A phenylalanine on a β-strand, surrounded by side chains of the starting binder, is the landmark of this site on an S-adenosyl-L-methionine-dependent methyltransferase from Mycobacterium. The binder is a 66-residue miniprotein. All structures here are models, and every gain, loss or neutral effect is estimated by computation rather than measured.

Target sequence: MRTEGDSWDITTSVGSTALFVATARALEAQKSDPLVVDPYAEAFCRAVGGSWADVLDGKLPDHKLKSTDFGEHFVNFQGARTKYFDEYFRRAAAAGARQVVILAAGLDSRAYRLPWPDGTTVFELDRPQVLDFVARGARQPRCPTARPAPRDRRRPA

Starting binder: MKLTVRATRPSDLTITPDGDDIEVVNPDPNRTVILFDPDGNPVFEIDEPADVTVTIEDGDVTFTRH

Modelled complex:
């Protein structure tokens, strides 16, 4: 039997729903007039590879996210939702919020891509393997503003 | 559920996962803390010192302020 440590798989850890949503964010970013650009979503999809990367390259025209009814609406929805919450975070920060907790963060990129004011702490909660995967993806060359590697599971001082 | 907490910088806010519960203790009277649902909805905001238990069970998230 293979051990989890030697055969860890991000798809098993975050589930296909998280990858499906991240792919939608990446497809939104590919538009000529995107509502929001999340370059980390593309990096995550390509790090997983397979159909998640192939759909971004136009190799799967029959993919659910490429359909003119469901796929178009889902991508638009995820783009609008991402933009809405990015704006929400900006308003919260302007109102003085400096501590943000993201529960079951999954493939969320906000800790790495949003322009947090100085002194802001963003906490991400998930399995350590998921957090490590996201941190590695955020350090890729096409994400030049990536944050440093995550710390171990410890309380802040 | 085995959750790890990672932070982008040091903070006085204490987050302690314990089984299905996550205890959030914010000791700073002037700091604002926002707890966000992974589905993207802002779920709970704290604008004063607080001890909050977040319970995640079968996808349901419940907040208990002490």
């Amino acid at each position: 039997m293979r051990t989890e440590g030697d055969s860890w798989d991000i798809t098993t850890s975050v589930g296909s729903t998280a990858l499906f949503v991240a792919t939608a964010r990446a497809l939104e970013a590919q538009k000529s007039d995107p509502l929001v650009v999340d370059p980390y979503a593309e990096a995550f999809c390509r790090a997983v590879g397979g159909s998640w990367a192939d759909v971004l390259d136009g190799k799967l025209p029959d993919h659910k996210l490429k359909s003119t009814d469901f796929g178009e609406h889902f991508v638009n929805f995820q783009g609008a939702r991402t933009k809405y919450f990015d704006e929400y975070f900006r308003r919260a920060a302007a109102a003085g919020a400096r501590q943000v907790v993201i529960l079951a963060a999954g493939l969320d990129s906000r800790a790495y891509r949003l322009p947090w004011p100085d002194g802001t702490t963003v906490f991400e909660l998930d399995r350590p393997q998921v957090l490590d995967f996201v941190a590695r993806g955020a350090r890729q060359p096409r994400c030049p503003t990536a944050r440093p590697a995550p710390r171990d599971r410890r309380r802040p001082a | 559920m085995k959750l790890t907490v990672r932070a982008t910088r040091p903070s006085d806010l204490t987050i302690t996962p314990d089984g299905d519960d996550i205890e959030v203790v914010n000791p700073d009277p002037n700091r604002t803390v926002i707890l966000f649902d992974p589905d993207g909805n802002p779920v709970f905001e704290i604008d004063e010192p607080a001890d909050v238990t977040v319970t995640i069970e079968d996808g349901d998230v419940t907040f208990t302020r002490h």

That phenylalanine is the target's F123. The binder's first strand pairs with the target backbone from V122 to D126, while its fourth pairs with Q99 to L103 and lies beside a target helix bearing F85, Y88 and F89. Each candidate makes one or more replacements in the incumbent, the best design so far, and is compared with it.

With F36V, the design is expected to be a much stronger binder, and it becomes the incumbent. On the binder's fourth strand, phenylalanine touches target Y88, F89 and V100. Valine keeps F89 and the backbone hydrogen bonds to V101 and L103, and meets I102. Binder I34 and P42 now reach F89 too, and N41 hydrogen-bonds to target R81. The smaller, strand-favoring side chain probably lets its neighbors settle against the helix.

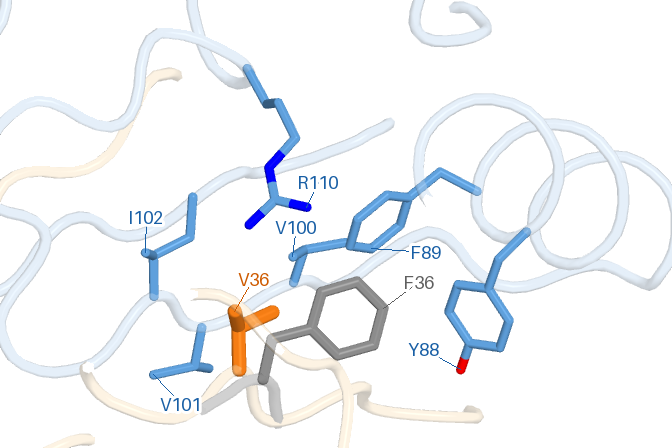
F36V near target Y88, F89, V100 and I102, with the old side chain gray, the new one orange and target residues blue. In every panel, a dashed line is a polar contact in that particular model; the discussion ignores those that don't recur across predictions.

E45Q leaves predicted affinity about level, so the incumbent stays. Glutamate on the binder's fifth strand hydrogen-bonds to target Y88, whereas glutamine only grazes it. That bond appears to contribute little, perhaps because water can satisfy the same groups.

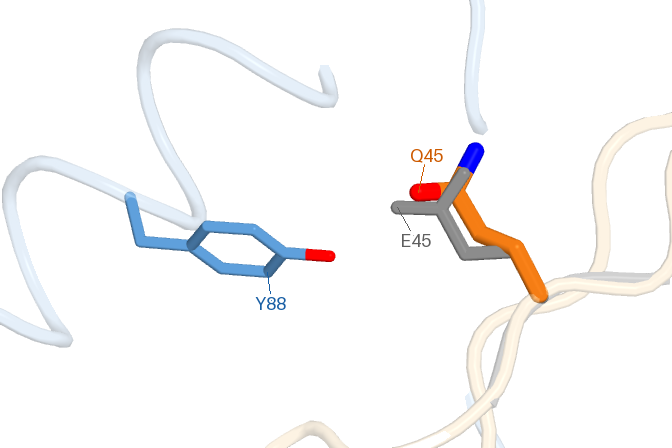
E45Q beside target Y88.

R6Y/P42D scores far below the incumbent. Tyrosine on the first strand keeps the backbone pairing with target E124 and contact with L131, but exchanges arginine's salt bridge to D132 for a hydrogen bond. In the loop at 42, aspartate abandons proline's contacts with target F85, Y88 and F89, and the pose shifts. A charged group is a poor match for that aromatic patch, although either replacement could contribute.

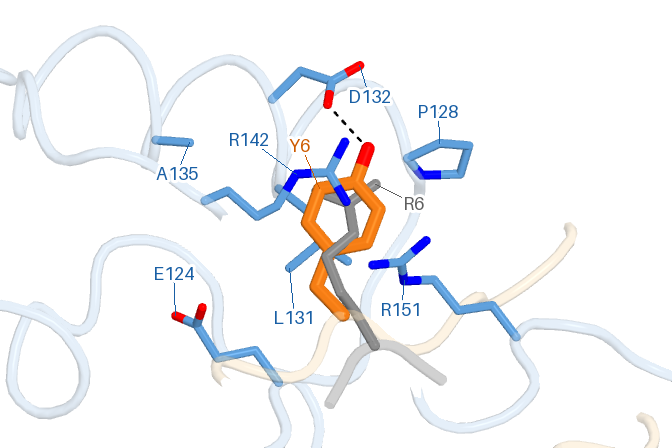
R6Y among target E124, L131, D132 and R142.

Predicted affinity is lower for L13F. This binder loop residue still meets target F123 and adds Q99, but binder P10 loses its backbone hydrogen bond to T121 and R31 leaves Q99. The larger ring may be accommodated at the expense of nearby loops.

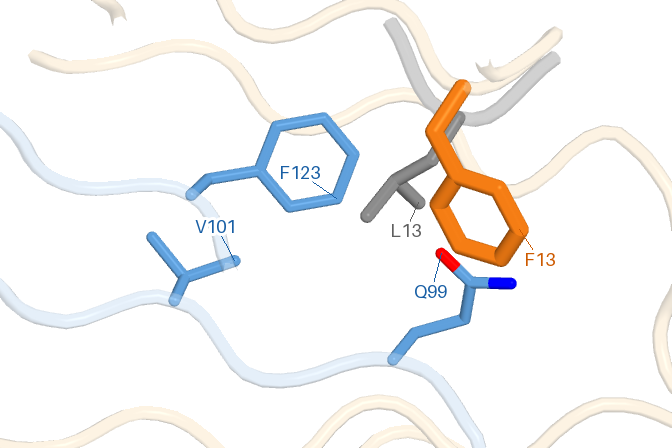
L13F with target Q99, V101 and F123.

A7L is predicted to impair binding. Alanine on the first strand rests against target F123; leucine also reaches T121, and binder R9 gains a backbone hydrogen bond there. The added contacts do not explain the decline, though crowding around F123 is possible.

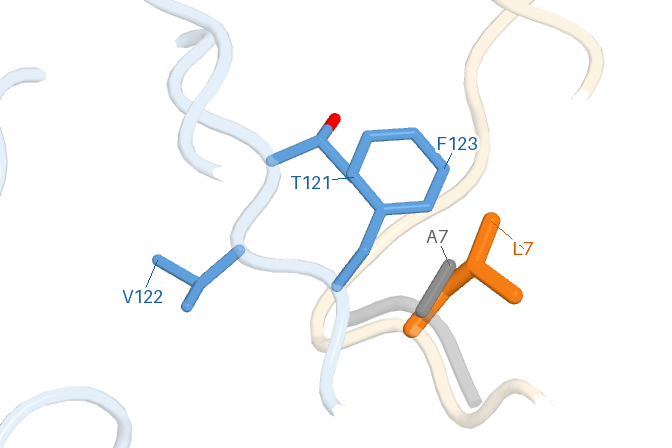
A7L next to target T121, V122 and F123.

T4D/L35F ranks higher, and both replacements are carried forward. Aspartate on the first strand retains threonine's backbone pairing with target D126 and its contacts with P128 and L131. Phenylalanine on the fourth strand meets target V101, as leucine does. Elsewhere, binder F63 gains target L103, while the I34 contact with F89 and the E45 bond to Y88 disappear. Fuller nonpolar packing over the target sheet is plausible, but this comparison cannot apportion the credit.

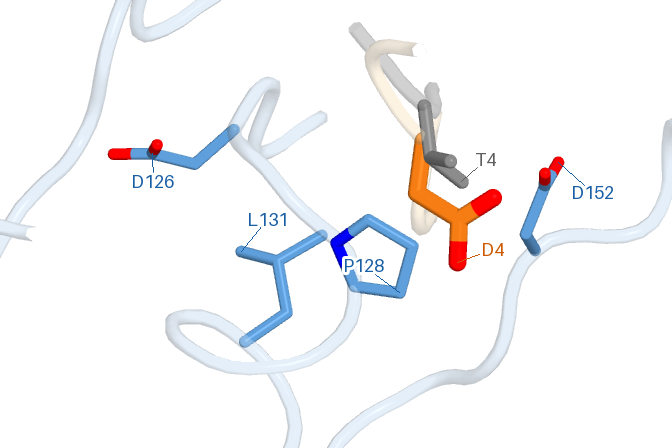
T4D alongside target D126, P128 and L131.

The candidate I15T/V36W ranks far lower, and its placement on the target is unreliable. In the incumbent, I15 on the second strand spans target V101, F123 and L125, and V36 fits against F89 and I102. Threonine would bring a hydroxyl to a nonpolar patch, while tryptophan would restore bulk where removing it helped. Either could be responsible.

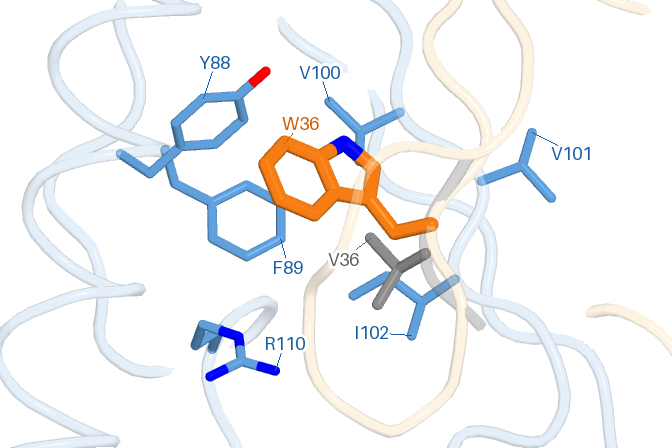
V36W with target Y88, F89, V100 and I102.

V33I scores about the same as the incumbent and is not adopted. Both side chains lie against target Q99 from the fourth strand, so the extra carbon finds no new partner. Binder E45 regains its bond to target Y88, again with no evident benefit.

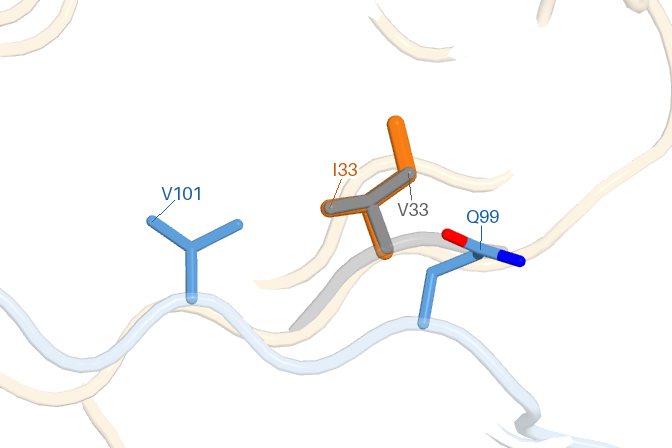
V33I near target Q99 and V101.

For I22M/V54M, predicted affinity is much lower. The methionines, on the third and sixth strands, preserve the respective contacts with target L125 and L103. Binder V5 gains F123 and V61 gains L103, but F63 leaves L103 and P42 leaves F89. Long, flexible chains may support these strands less well than β-branched ones, though their separate effects are unknown.

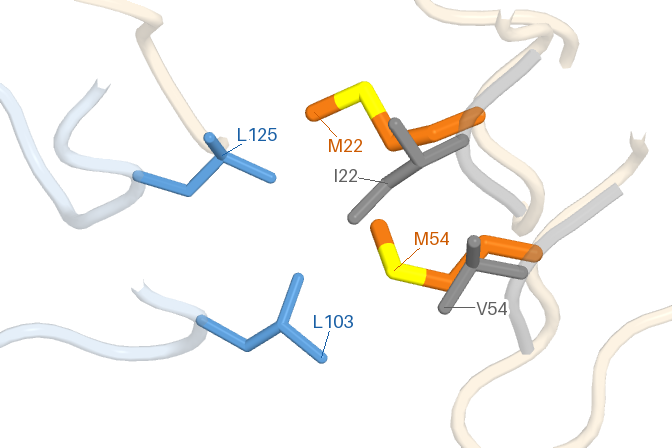
I22M/V54M against target L103 and L125.

L3P/V36G is expected to be a far weaker binder. Proline in the N-terminal loop keeps little of leucine's contact with target D126. Glycine preserves the backbone pairing at 36 but has no side chain for target F89 and I102. Binder I34 also loses Y88, and the backbone bonds from D39 and G40 to target R81 and R110 vanish. Position 36 may need some bulk, although the proline confounds that reading.

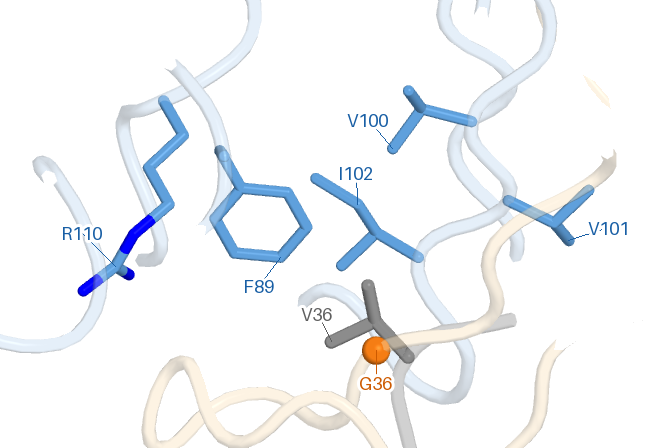
V36G with target F89, V100, V101 and I102.

I22P/F35P falls far below the incumbent in the ranking, with no dependable model of the complex. The original side chains cover target L125 and V101. Proline lacks a backbone NH and fits poorly within β-strands, so these replacements probably disturb the binder's sheet, including the strand that pairs with the target.

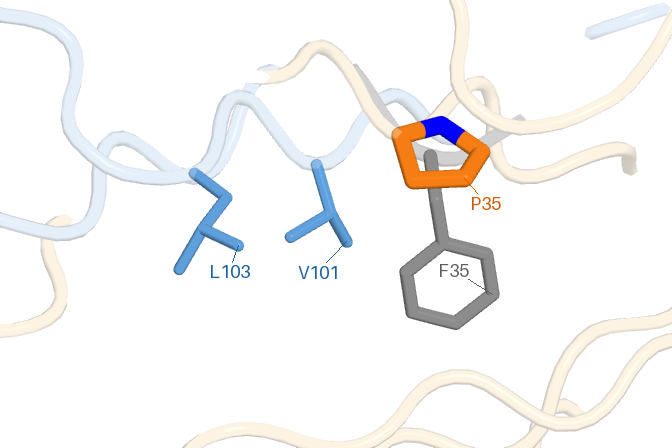
F35P beside target V101 and L103.

V54Q is predicted to impair binding severely. Glutamine on the sixth strand still touches target L103, so the list of partners does not explain the loss. The likely cost is a polar amide against leucine, which offers it no hydrogen bond. A poor fit for longer chains would also agree with the earlier candidate containing V54M.

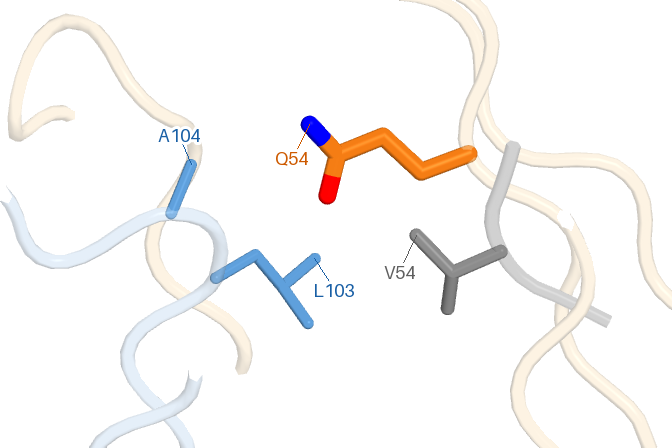
V54Q near target L103 and A104, with the old binder superimposed on the new pose.

R6M/R31Y makes no appreciable difference to predicted affinity, and the incumbent remains. Methionine gives up the salt bridge to target D132 but keeps E124 and L131 and adds A135. Tyrosine in the loop at 31 meets target Q99, as arginine does. The salt bridge therefore looks dispensable, unless other gains offset it, which makes P42D the likelier culprit in R6Y/P42D.

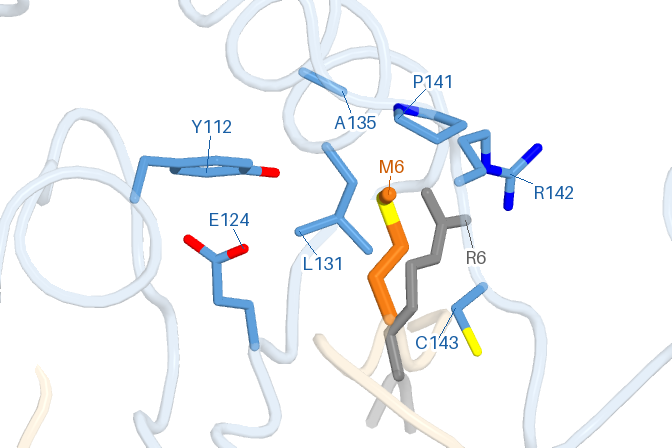
R6M among target E124, L131 and A135.

L3Y/D20N is predicted to improve binding and becomes the incumbent. Where leucine touches only target D126, tyrosine extends across A104 and L125 as well, and binder I56 gains L103. Loop residue 20 stays clear of the target as either aspartate or asparagine. The ring's broader coverage is the more visible explanation, but an indirect effect of removing the charge cannot be excluded.

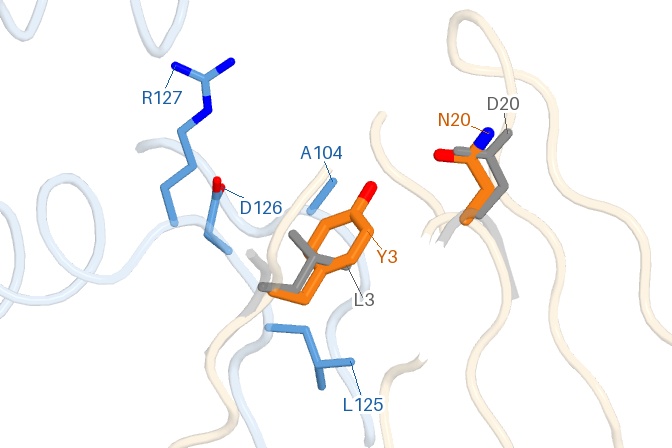
L3Y/D20N, with target A104, L125, D126 and R127.

F35L, which restores the starting residue, scores below the incumbent. Leucine still meets target V101 and binder I34 recovers F89, but I56 and F63 both lose target L103. This isolates a benefit of F35, and suggests that its ring helps position other binder side chains over the target sheet.

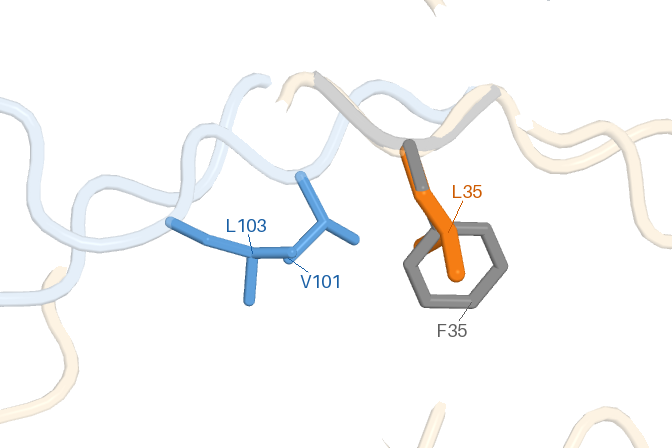
F35L next to target V101 and L103.

With P38W/D39W, predicted affinity is far lower. In the loop after the fourth strand, W38 keeps proline's contact with target A104 and adds a backbone bond to L103, while W39 retains the backbone bond to R81. However, binder Y3 loses A104 and L125, and P42 loses F89. The bulky rings seem to displace existing packing, and losing proline may loosen the loop.

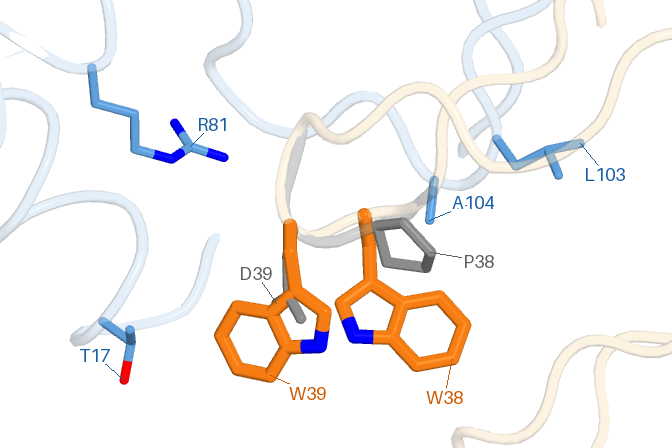
P38W/D39W near target T17, R81, L103 and A104.

R9M/I56G ranks much lower. Methionine in the loop at 9 stays against target G119 and T120, but loses T121 and arginine's hydrogen bond to the G119 backbone. Glycine on the sixth strand gives up target L103 and may also destabilize the binder's sheet. Both remove interactions, so neither can be singled out.

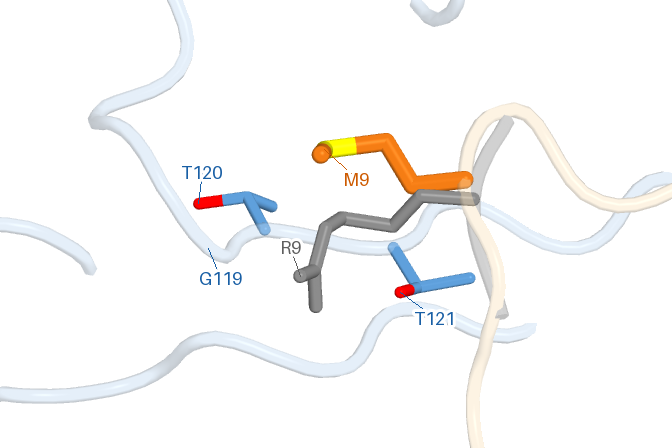
R9M along target G119, T120 and T121.

L13K/F35M is expected to be a much weaker binder, and the modelling cannot place it with confidence. Lysine would put a charge where L13 meets target F123, and methionine would replace the ring over V101 with a flexible chain. Both positions have already proved sensitive in the predictions, but their shares here are unresolved.

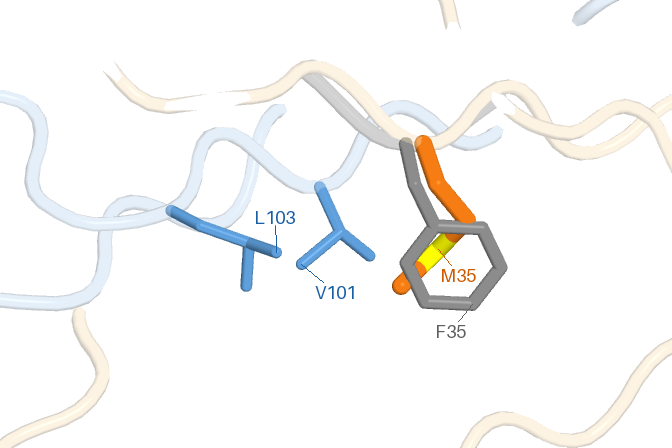
F35M with target V101 and L103.

The best design overall carries L3Y/T4D/D20N/L35F/F36V. It ranks far above the starting binder, and its interface is modelled with confidence.

Final binder: MKYDVRATRPSDLTITPDGNDIEVVNPDPNRTVIFVDPDGNPVFEIDEPADVTVTIEDGDVTFTRH

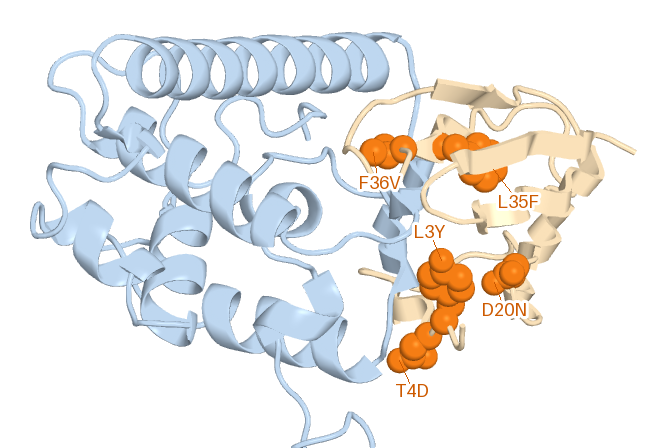
The final complex, with the target pale blue, the binder pale orange and side chains that differ from the start as orange spheres.

The predictions favor a binder that pairs with both target strands, using residues 4, 6 and 8 against D126, E124 and V122, and residues 34 and 36 against Q99, V101 and L103. They also favor close nonpolar cover for target V101, L103, F123 and L125. The best design supplies it with a small alanine at 7, leucine at 13, β-branched side chains at 15, 22, 54 and 56, and phenylalanine at 35, with tyrosine at 3 extending the cover to A104. Toward the target helix, the clearest preference is for compact valine at 36, with P42 against the aromatic patch.

Binder positions 33 and 45 tolerate conservative replacements, and 6 and 31 tolerate a joint change. The predictions argue against extra bulk at 7, 13 and 36 and against glutamine at 54. On the less direct evidence of paired replacements, they also disfavor proline or glycine in the contacting strands, tryptophans at 38 and 39, and charges facing target F123 or the helix's aromatic rings.